# Mutating a nanobody against an actinomycete DUF3168 protein

A tryptophan on a β-strand was the most distinctive residue of the site studied here, on a DUF3168 domain-containing protein from Actinomycetes. Aliphatic side chains lay around it, with polar and charged groups farther out. The binder was a nanobody of 121 residues. Nothing was measured in the laboratory: all structures and binding effects are computational predictions.

Target sequence: MRAHMEAVKALLAPLGRDVWFIDVPEGRPIAYPYIILWSSTGRMISETLCGTQSDLDDLLGVTCVGVSPEAVWSVSSLVRAALIDKHPQVDGRYVAELRLYDSQNVQADGDVTLPNSNRHPYFGVDLYSLRSTPA

Starting nanobody: QVQLVESGGGLVQAGGSLRLSCAASGFIFSLSFMHWYRQAPGKEREWVAAIYRGGDYTHYADSVKGRFTISRDNAKNTVYLQMNSLKPEDTAVYYCNVFQLLGASRSADYWGQGTQVTVSS

Computed backbone of the complex, before any changes:
């Protein structure tokens, strides 16, 4: 799973936005908008453990976070353009093209406040089909 | 406040069946990924099954595929694990789990207290 996450992050690199796995590190300045990648069935699976010989069929979670709903829609639109119909490159595997599976409504994050403000950031979740087989 | 309460565990003979339930509250259940995990004595907790939204996505560990079925009832905020053809190696504490990204900086990773399943040979 980790190699697949790194491959997806590589596809997002041209966007020039921070891309984190699962959580944003504590104590860092937050640069909006940013992107979080996560897996529906695995959290952090090392490729150094055995398991690269099995088929992967998972939902890749992509959370876009912005200062407004419009900012979230804008960055999620760029993420979709970068991921849909693309093949993440993972050594020793055939990875099917990514396809948008589902999109959740944009919501305010009530647990976080923006700097110098009482306002909250917004986030949206897109789910992509991630399928991979040994090459 | 997120709460997950498992029930339905017990003692059963090999080849038998049990149905586990997990009652959930304190989050938007219909948008969540719900999971079952299990932990046998002296072993690491292992993933068993996952279900998304209305049941349009389900996934199983190879060790239980074809024997276990995960389902959910969004009206009752409940997830189920139907366990058939039980084996002694299925003996474990079974945990309900929700994993959901809640926004800007954190995932939501909440666990129930677990329910014991014991399969006698």
């Amino acid at each position: 799973m980790r190699a697949h996450m790194e491959a997806v992050k590589a596809l997002l690199a041209p966007l020039g936005r921070d891309v984190w796995f699962i959580d944003v590190p504590e104590g860092r300045p937050i640069a909006y908008p940013y992107i979080i990648l996560w897996s529906s069935t695995g959290r952090m699976i090392s490729e150094t453990l055995c398991g690269t010989q099995s088929d992967l069929d998972d939902l890749l979670g992509v959370t876009c976070v912005g200062v407004s709903p419009e900012a979230v829609w804008s960055v999620s639109s760029l993420v979709r353009a970068a991921l849909i119909d693309k093949h993440p490159q993972v050594d020793g595997r055939y990875v099917a093209e990514l396809r948008l599976y589902d999109s959740q409504n944009v919501q305010a994050d009530g647990d976080v406040t923006l700097p110098n403000s009482n306002r909250h950031p917004y986030f949206g979740v897109d789910l992509y089909s991630l399928r991979s087989t040994p090459a | 406040q997120v709460q997950l309460v498992e029930s339905g565990g017990g003692l059963v003979q090999a080849g038998g069946s049990l149905r586990l339930s997990c009652a959930a509250s304190g989050f938007i259940f219909s948008l969540s990924f719900m999971h079952w995990y299990r932990q046998a004595p002296g072993k690491e907790r292992e993933w068993v099954a996952a279900i998304y939204r209305g049941g349009d996505y389900t996934h199983y560990a190879d060790s239980v595929k074809g024997r276990f079925t995960i389902s959910r009832d969004n009206a009752k905020n409940t997830v189920y694990l139907q366990m058939n053809s039980l084996k002694p190696e299925d003996t474990a504490v079974y945990y309900c789990n929700v994993f959901q990204l809640l926004g800007a900086s954190r995932s939501a990773d909440y666990w129930g207290q677990g329910t014991q399943v014991t399969v006698s040979s």

Residues are numbered sequentially along each chain, without an antibody numbering scheme. In the starting model, the nanobody's F33, F99 and L101 rested against target W38, while its CDR2 lay by target L59, Y101 and D102. Each candidate was made from, and compared with, the best design so far, called the incumbent. All mutations are in the nanobody.

## 1. R53K+D56V+Y57R

The R53K+D56V+Y57R variant was predicted to bind the target far worse. In the incumbent's CDR2, R53 formed a salt bridge with target D102, D56 hydrogen-bonded to target Y101, and Y57 lay against target D58 and L59 while bonding to the backbone of target D57. The candidate could not be placed with confidence, so its contacts were unknown and no single mutation could be blamed.

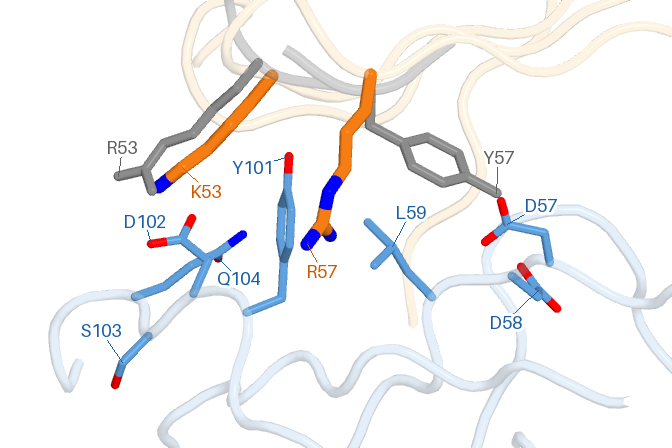
Y57R and R53K, overlaid on the earlier pose near target D57, L59, Y101 and D102, with old side chains gray, new ones orange and target residues blue. The close-ups each come from a single predicted structure, whose polar contacts are dashed; the text counts only contacts that most of the models share.

## 2. F33I+D56N+H59F

F33I+D56N+H59F was flagged for a large predicted loss of affinity. F33, in CDR1, had nestled among target W38, S40, L59 and L127, while H59, in CDR2, only grazed target D57. No reliable complex emerged. Isoleucine may have covered the hydrophobic patch less well than a flat ring, although the two CDR2 mutations confounded that reading.

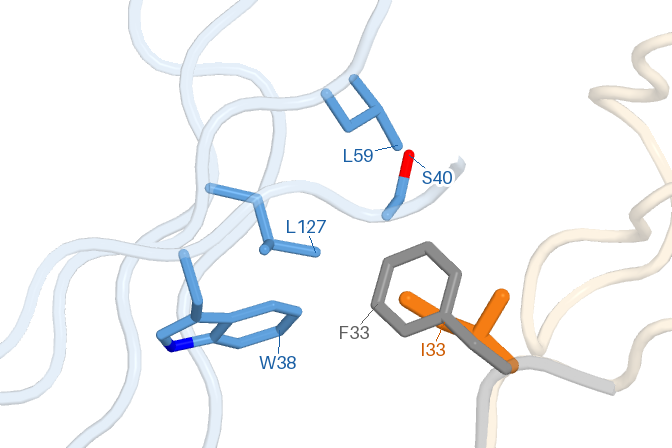
F33I, overlaid on the earlier pose beside target W38, S40, L59 and L127.

## 3. Y57H+F99W+D109Q

The modelled interaction of Y57H+F99W+D109Q was much weaker than the incumbent's. In CDR3, F99 had contacted target I22, W38 and R43, and the nanobody's D109 had paired with that same arginine. The candidate removed this charge, enlarged one ring and shrank another. Its position on the target was uncertain, and the costs could not be separated.

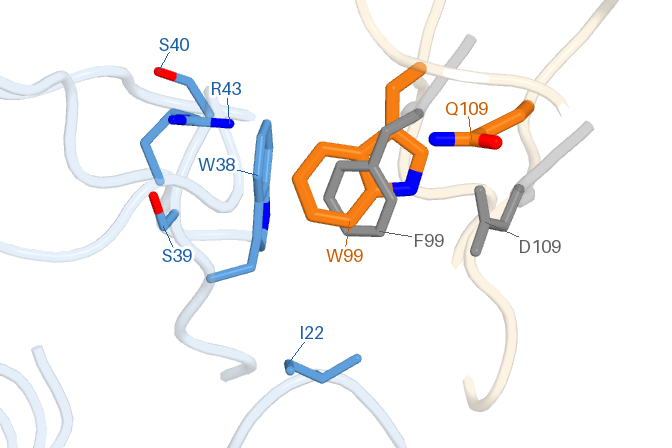
F99W and D109Q near target I22, W38 and R43.

## 4. G103R

No effect on affinity was expected from G103R. The CDR3 glycine had made only glancing contact with target D109 and F123, whereas arginine reached target D111 and formed a salt bridge. Ion pairs at a protein surface often recover little more than the cost of shedding water and ordering a long side chain, which may explain the tie. The incumbent was retained.

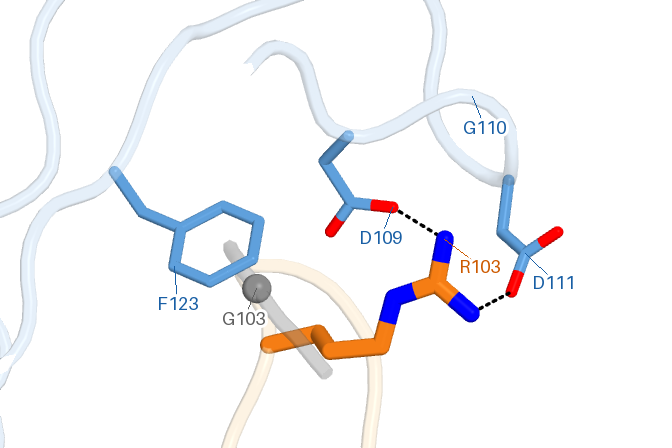
G103R beside target D109, D111 and F123.

## 5. S107K

With S107K, the nanobody was expected to bind about as tightly as before. The CDR3 serine had hydrogen-bonded to target D23, and lysine lay along the same aspartate in a salt bridge. Exchanging one polar link for another apparently added little, and the mutation was not kept.

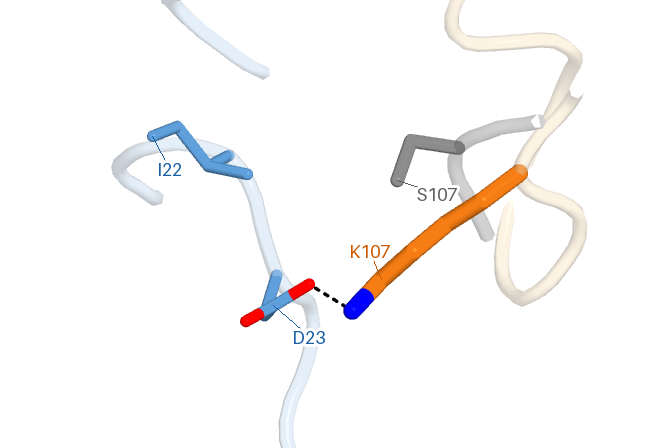
S107K next to target I22 and D23.

## 6. F33W+D56M+G103M

With F33W+D56M+G103M installed, the nanobody was predicted to be an inferior binder. The candidate put a larger ring at the position facing target W38 and L127, replaced the aspartate bonded to target Y101, and added bulk in CDR3. Crowding at position 33 was plausible, but there was no dependable model of the complex in which to check it.

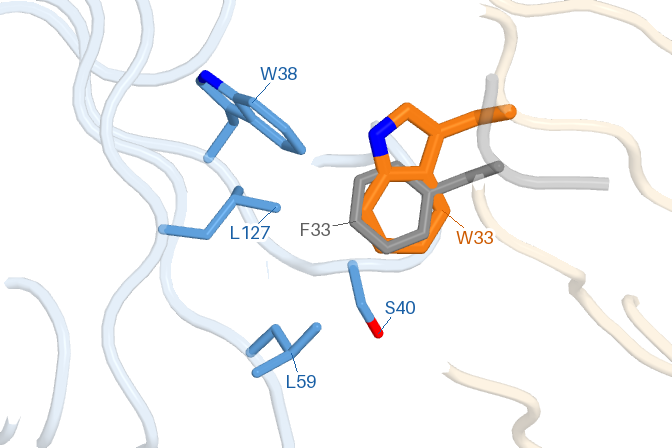
F33W among target W38, S40, L59 and L127.

## 7. S107F

The S107F variant was predicted to bind the target far better, and it became the incumbent. Phenylalanine gave up the serine's hydrogen bond to target D23 and settled against target I22 and W38. Since lysine here had engaged only the aspartate and brought no gain, burial of this hydrophobic surface was the likely source of the improvement.

The wider interface also adjusted. The nanobody's L31 met target Q104, and its Y57 added hydrogen bonds to target D57 and Y101. Its D56 side chain lost the bond to target Y101, its L101 left target W38, and its A104 lost a backbone bond to target Y34.

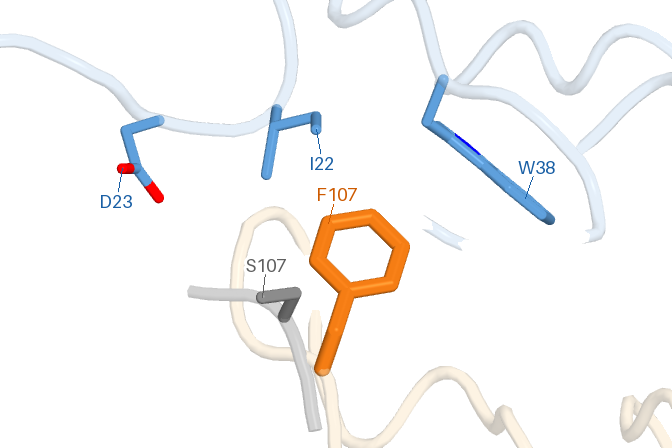
S107F with target I22, D23 and W38.

## 8. F33V+F99Y+F107H

The prediction flagged F33V+F99Y+F107H for a severe loss of affinity. All three phenylalanines had touched target W38, with F99 now also lying along target S40, T41 and G42. The replacements were smaller or more polar and may together have weakened this nonpolar cluster, although the binding mode was too uncertain to show it.

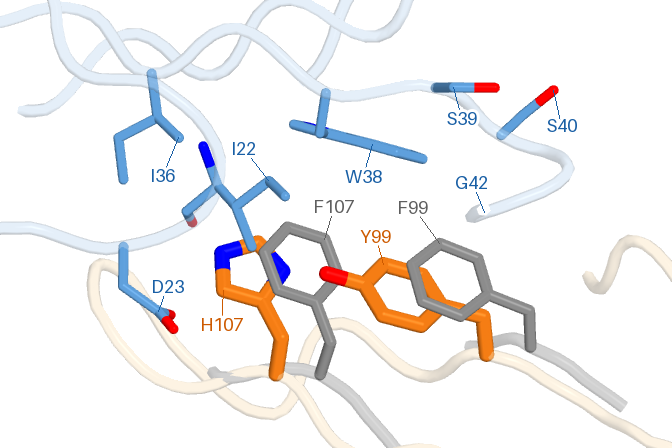
F99Y and F107H near target I22, W38, S40 and G42.

## 9. M34L+D56G+G103R

The modelled interaction of M34L+D56G+G103R gained strength over the incumbent, and all three mutations were carried forward. Position 34, in CDR1, had no persistent target contact before or after. G56 preserved the backbone hydrogen bond that D56 had made to target Y101. R103 lay against target D109 and D111, forming a salt bridge with the latter. Elsewhere, the nanobody's H35 gained packing with target S40, while its Y57 lost a bond to target D57 and its A104 lost packing with target D109.

G103R alone had been neutral on the earlier background, so the salt bridge could not simply take the credit. Glycine may have eased the CDR2 turn or removed an unhelpful charge near an acidic surface, but it was never tested alone.

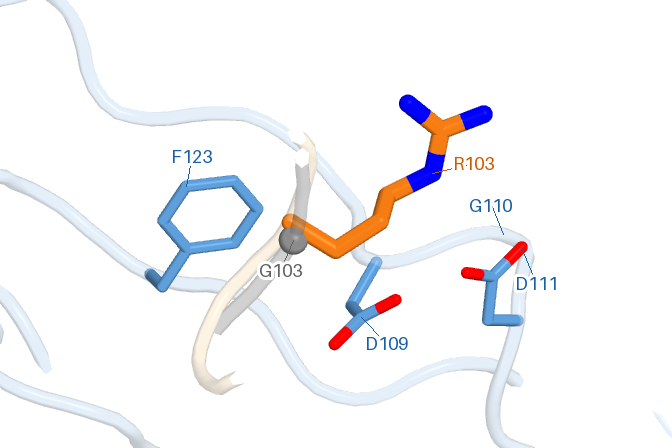
G103R alongside target D109, G110, D111 and F123.

## 10. L31R

The predicted effect of L31R on affinity was detrimental. This CDR1 leucine had contacted target W38, Q104, V125 and L127, and arginine kept only Q104. A charged group presumably suited the greasy patch poorly. The nanobody's H35 also lost packing with target S40, and gains elsewhere, including a restored salt bridge from R53 to target D102, did not compensate.

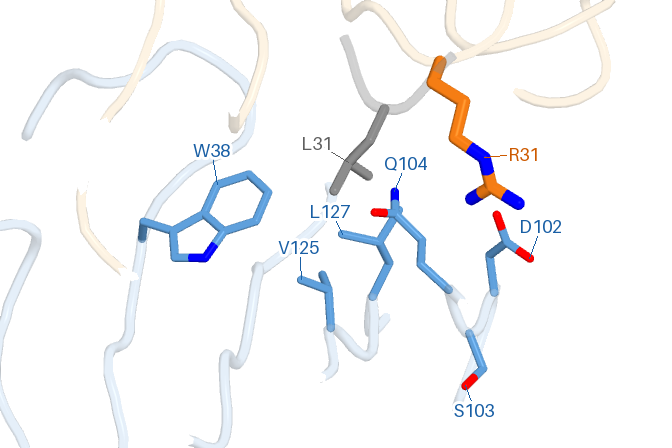
L31R by target W38, Q104, V125 and L127.

## 11. Y57T+F99L+F107V

With Y57T+F99L+F107V, the nanobody was expected to bind much less tightly. Y57 had spanned target D57, D58, L59 and Y101, while both phenylalanines adjoined target W38. Replacing three rings with smaller side chains probably left too little complementary surface, and no trustworthy arrangement of the partners was found.

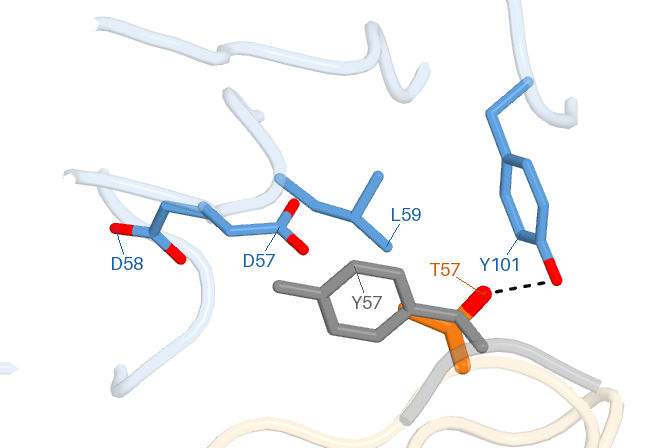
Y57T beside target D57, D58, L59 and Y101.

## 12. L31I

With L31I installed, the nanobody was predicted to be an equivalent binder, and the incumbent stood. Isoleucine retained leucine's contacts with target W38, Q104, V125 and L127, and the nanobody's Y57 regained a bond to target D57. Together with the arginine result, this suggested that hydrophobic character mattered more here than branching.

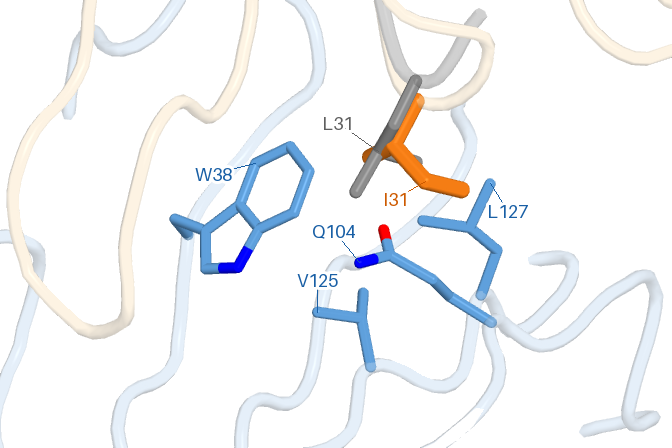
L31I against target W38, Q104, V125 and L127.

## 13. Y52W

The Y52W variant was predicted to bind the target worse. The CDR2 tyrosine had lain against target L59, Y101, D102 and L127, hydrogen-bonding to D102 and Q104. Tryptophan kept L59, L127 and the D102 bond, but lost the Q104 bond and the packing with Y101 and D102. Although the nanobody's A104 regained packing with target D109, tyrosine seemed the better match for this boundary between nonpolar and polar surface.

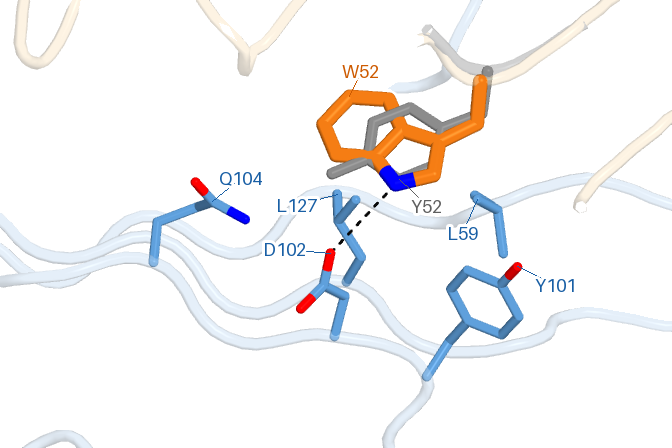
Y52W among target L59, Y101, D102, Q104 and L127.

## 14. Y52H+G56I+Y57K

Y52H+G56I+Y57K drew a flag for a steep predicted drop in affinity. It replaced both CDR2 tyrosines that contacted target L59 and Y101, and put a branched side chain on the glycine whose backbone bonded to Y101. Lost aromatic surface or a strained loop could have been responsible, but the complex was not modelled reliably enough to tell.

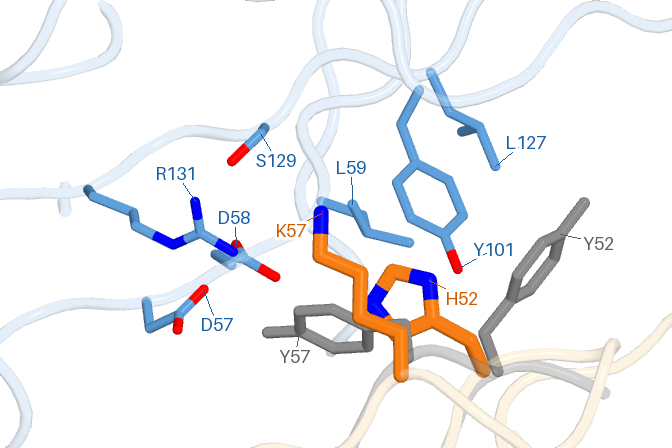
Y52H and Y57K, overlaid on the earlier pose near target D57, L59, Y101 and L127.

## 15. F33L+F99L+R103H

The computed interaction of F33L+F99L+R103H fell far below the incumbent's in strength. Both phenylalanines had contacted target W38 and S40, and R103 had paired with target D111. The candidate lacked a credible placement. Leucine preserved hydrophobicity, so the result hinted that ring size and shape mattered, though the loss of arginine may also have contributed.

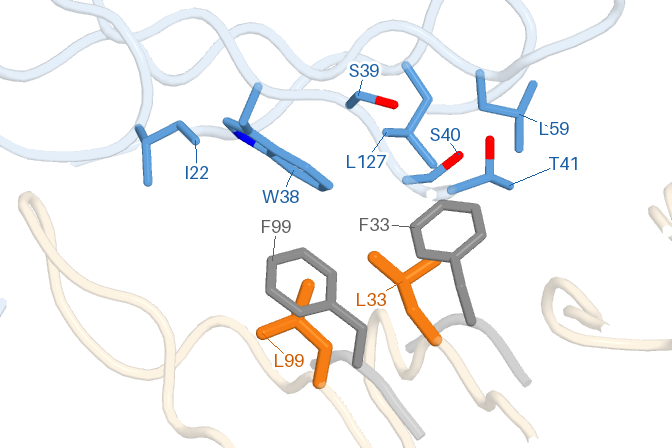
F33L and F99L near target W38, S40, L59 and L127.

## 16. L31I+R53Y+A108G

No appreciable effect on affinity was expected from L31I+R53Y+A108G. I31 kept target W38, Q104 and L127 but lost V125, and the nanobody's G55 gained a backbone bond to target Y101. Positions 53 and 108 had no lasting target contacts before or after, which probably explained their tolerance. The incumbent was unchanged.

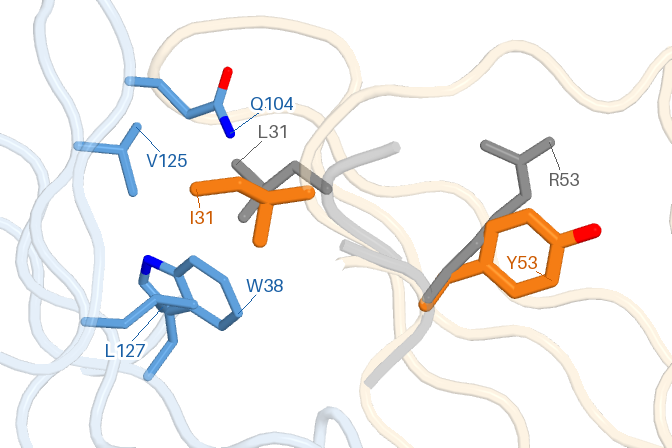
L31I and R53Y, shown with target W38, Q104, V125 and L127.

## The final design and what the target favors

The best design was candidate 9, carrying M34L+D56G+G103R+S107F. Its interface was modelled with confidence, and it was predicted to bind far better than the starting nanobody.

Final nanobody: QVQLVESGGGLVQAGGSLRLSCAASGFIFSLSFLHWYRQAPGKEREWVAAIYRGGGYTHYADSVKGRFTISRDNAKNTVYLQMNSLKPEDTAVYYCNVFQLLRASRFADYWGQGTQVTVSS

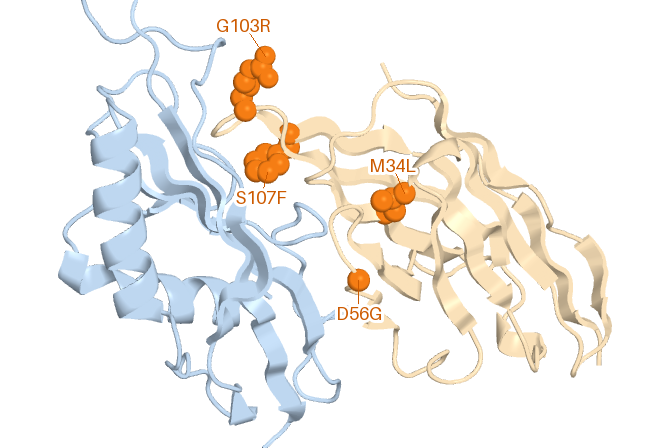
The final complex, with the target pale blue, the nanobody pale orange and the side chains that differ from the start as orange spheres.

Above all, the predictions favored nonpolar coverage of target W38 and its neighbors. Phenylalanine at nanobody position 107, against target I22 and W38, gave the one gain traceable to a single mutation. Position 31 accepted leucine or isoleucine. The nanobody's F33, F99 and Y57 appeared worth keeping, since every candidate that replaced one fared worse, though always alongside other mutations. Position 52 favored tyrosine, which combined packing with hydrogen bonds to target D102 and Q104.

Around this core, the final model had a backbone bond from nanobody G56 to target Y101, salt bridges from nanobody R103 and R106 to target D111, and another from nanobody D109 to target R43. Nanobody D62 lay near the like-charged target D55, an untested liability. The predictions argued against arginine at position 31, tryptophan at 52 and replacing several interface aromatics at once, and they gave no reward for an added salt bridge alone.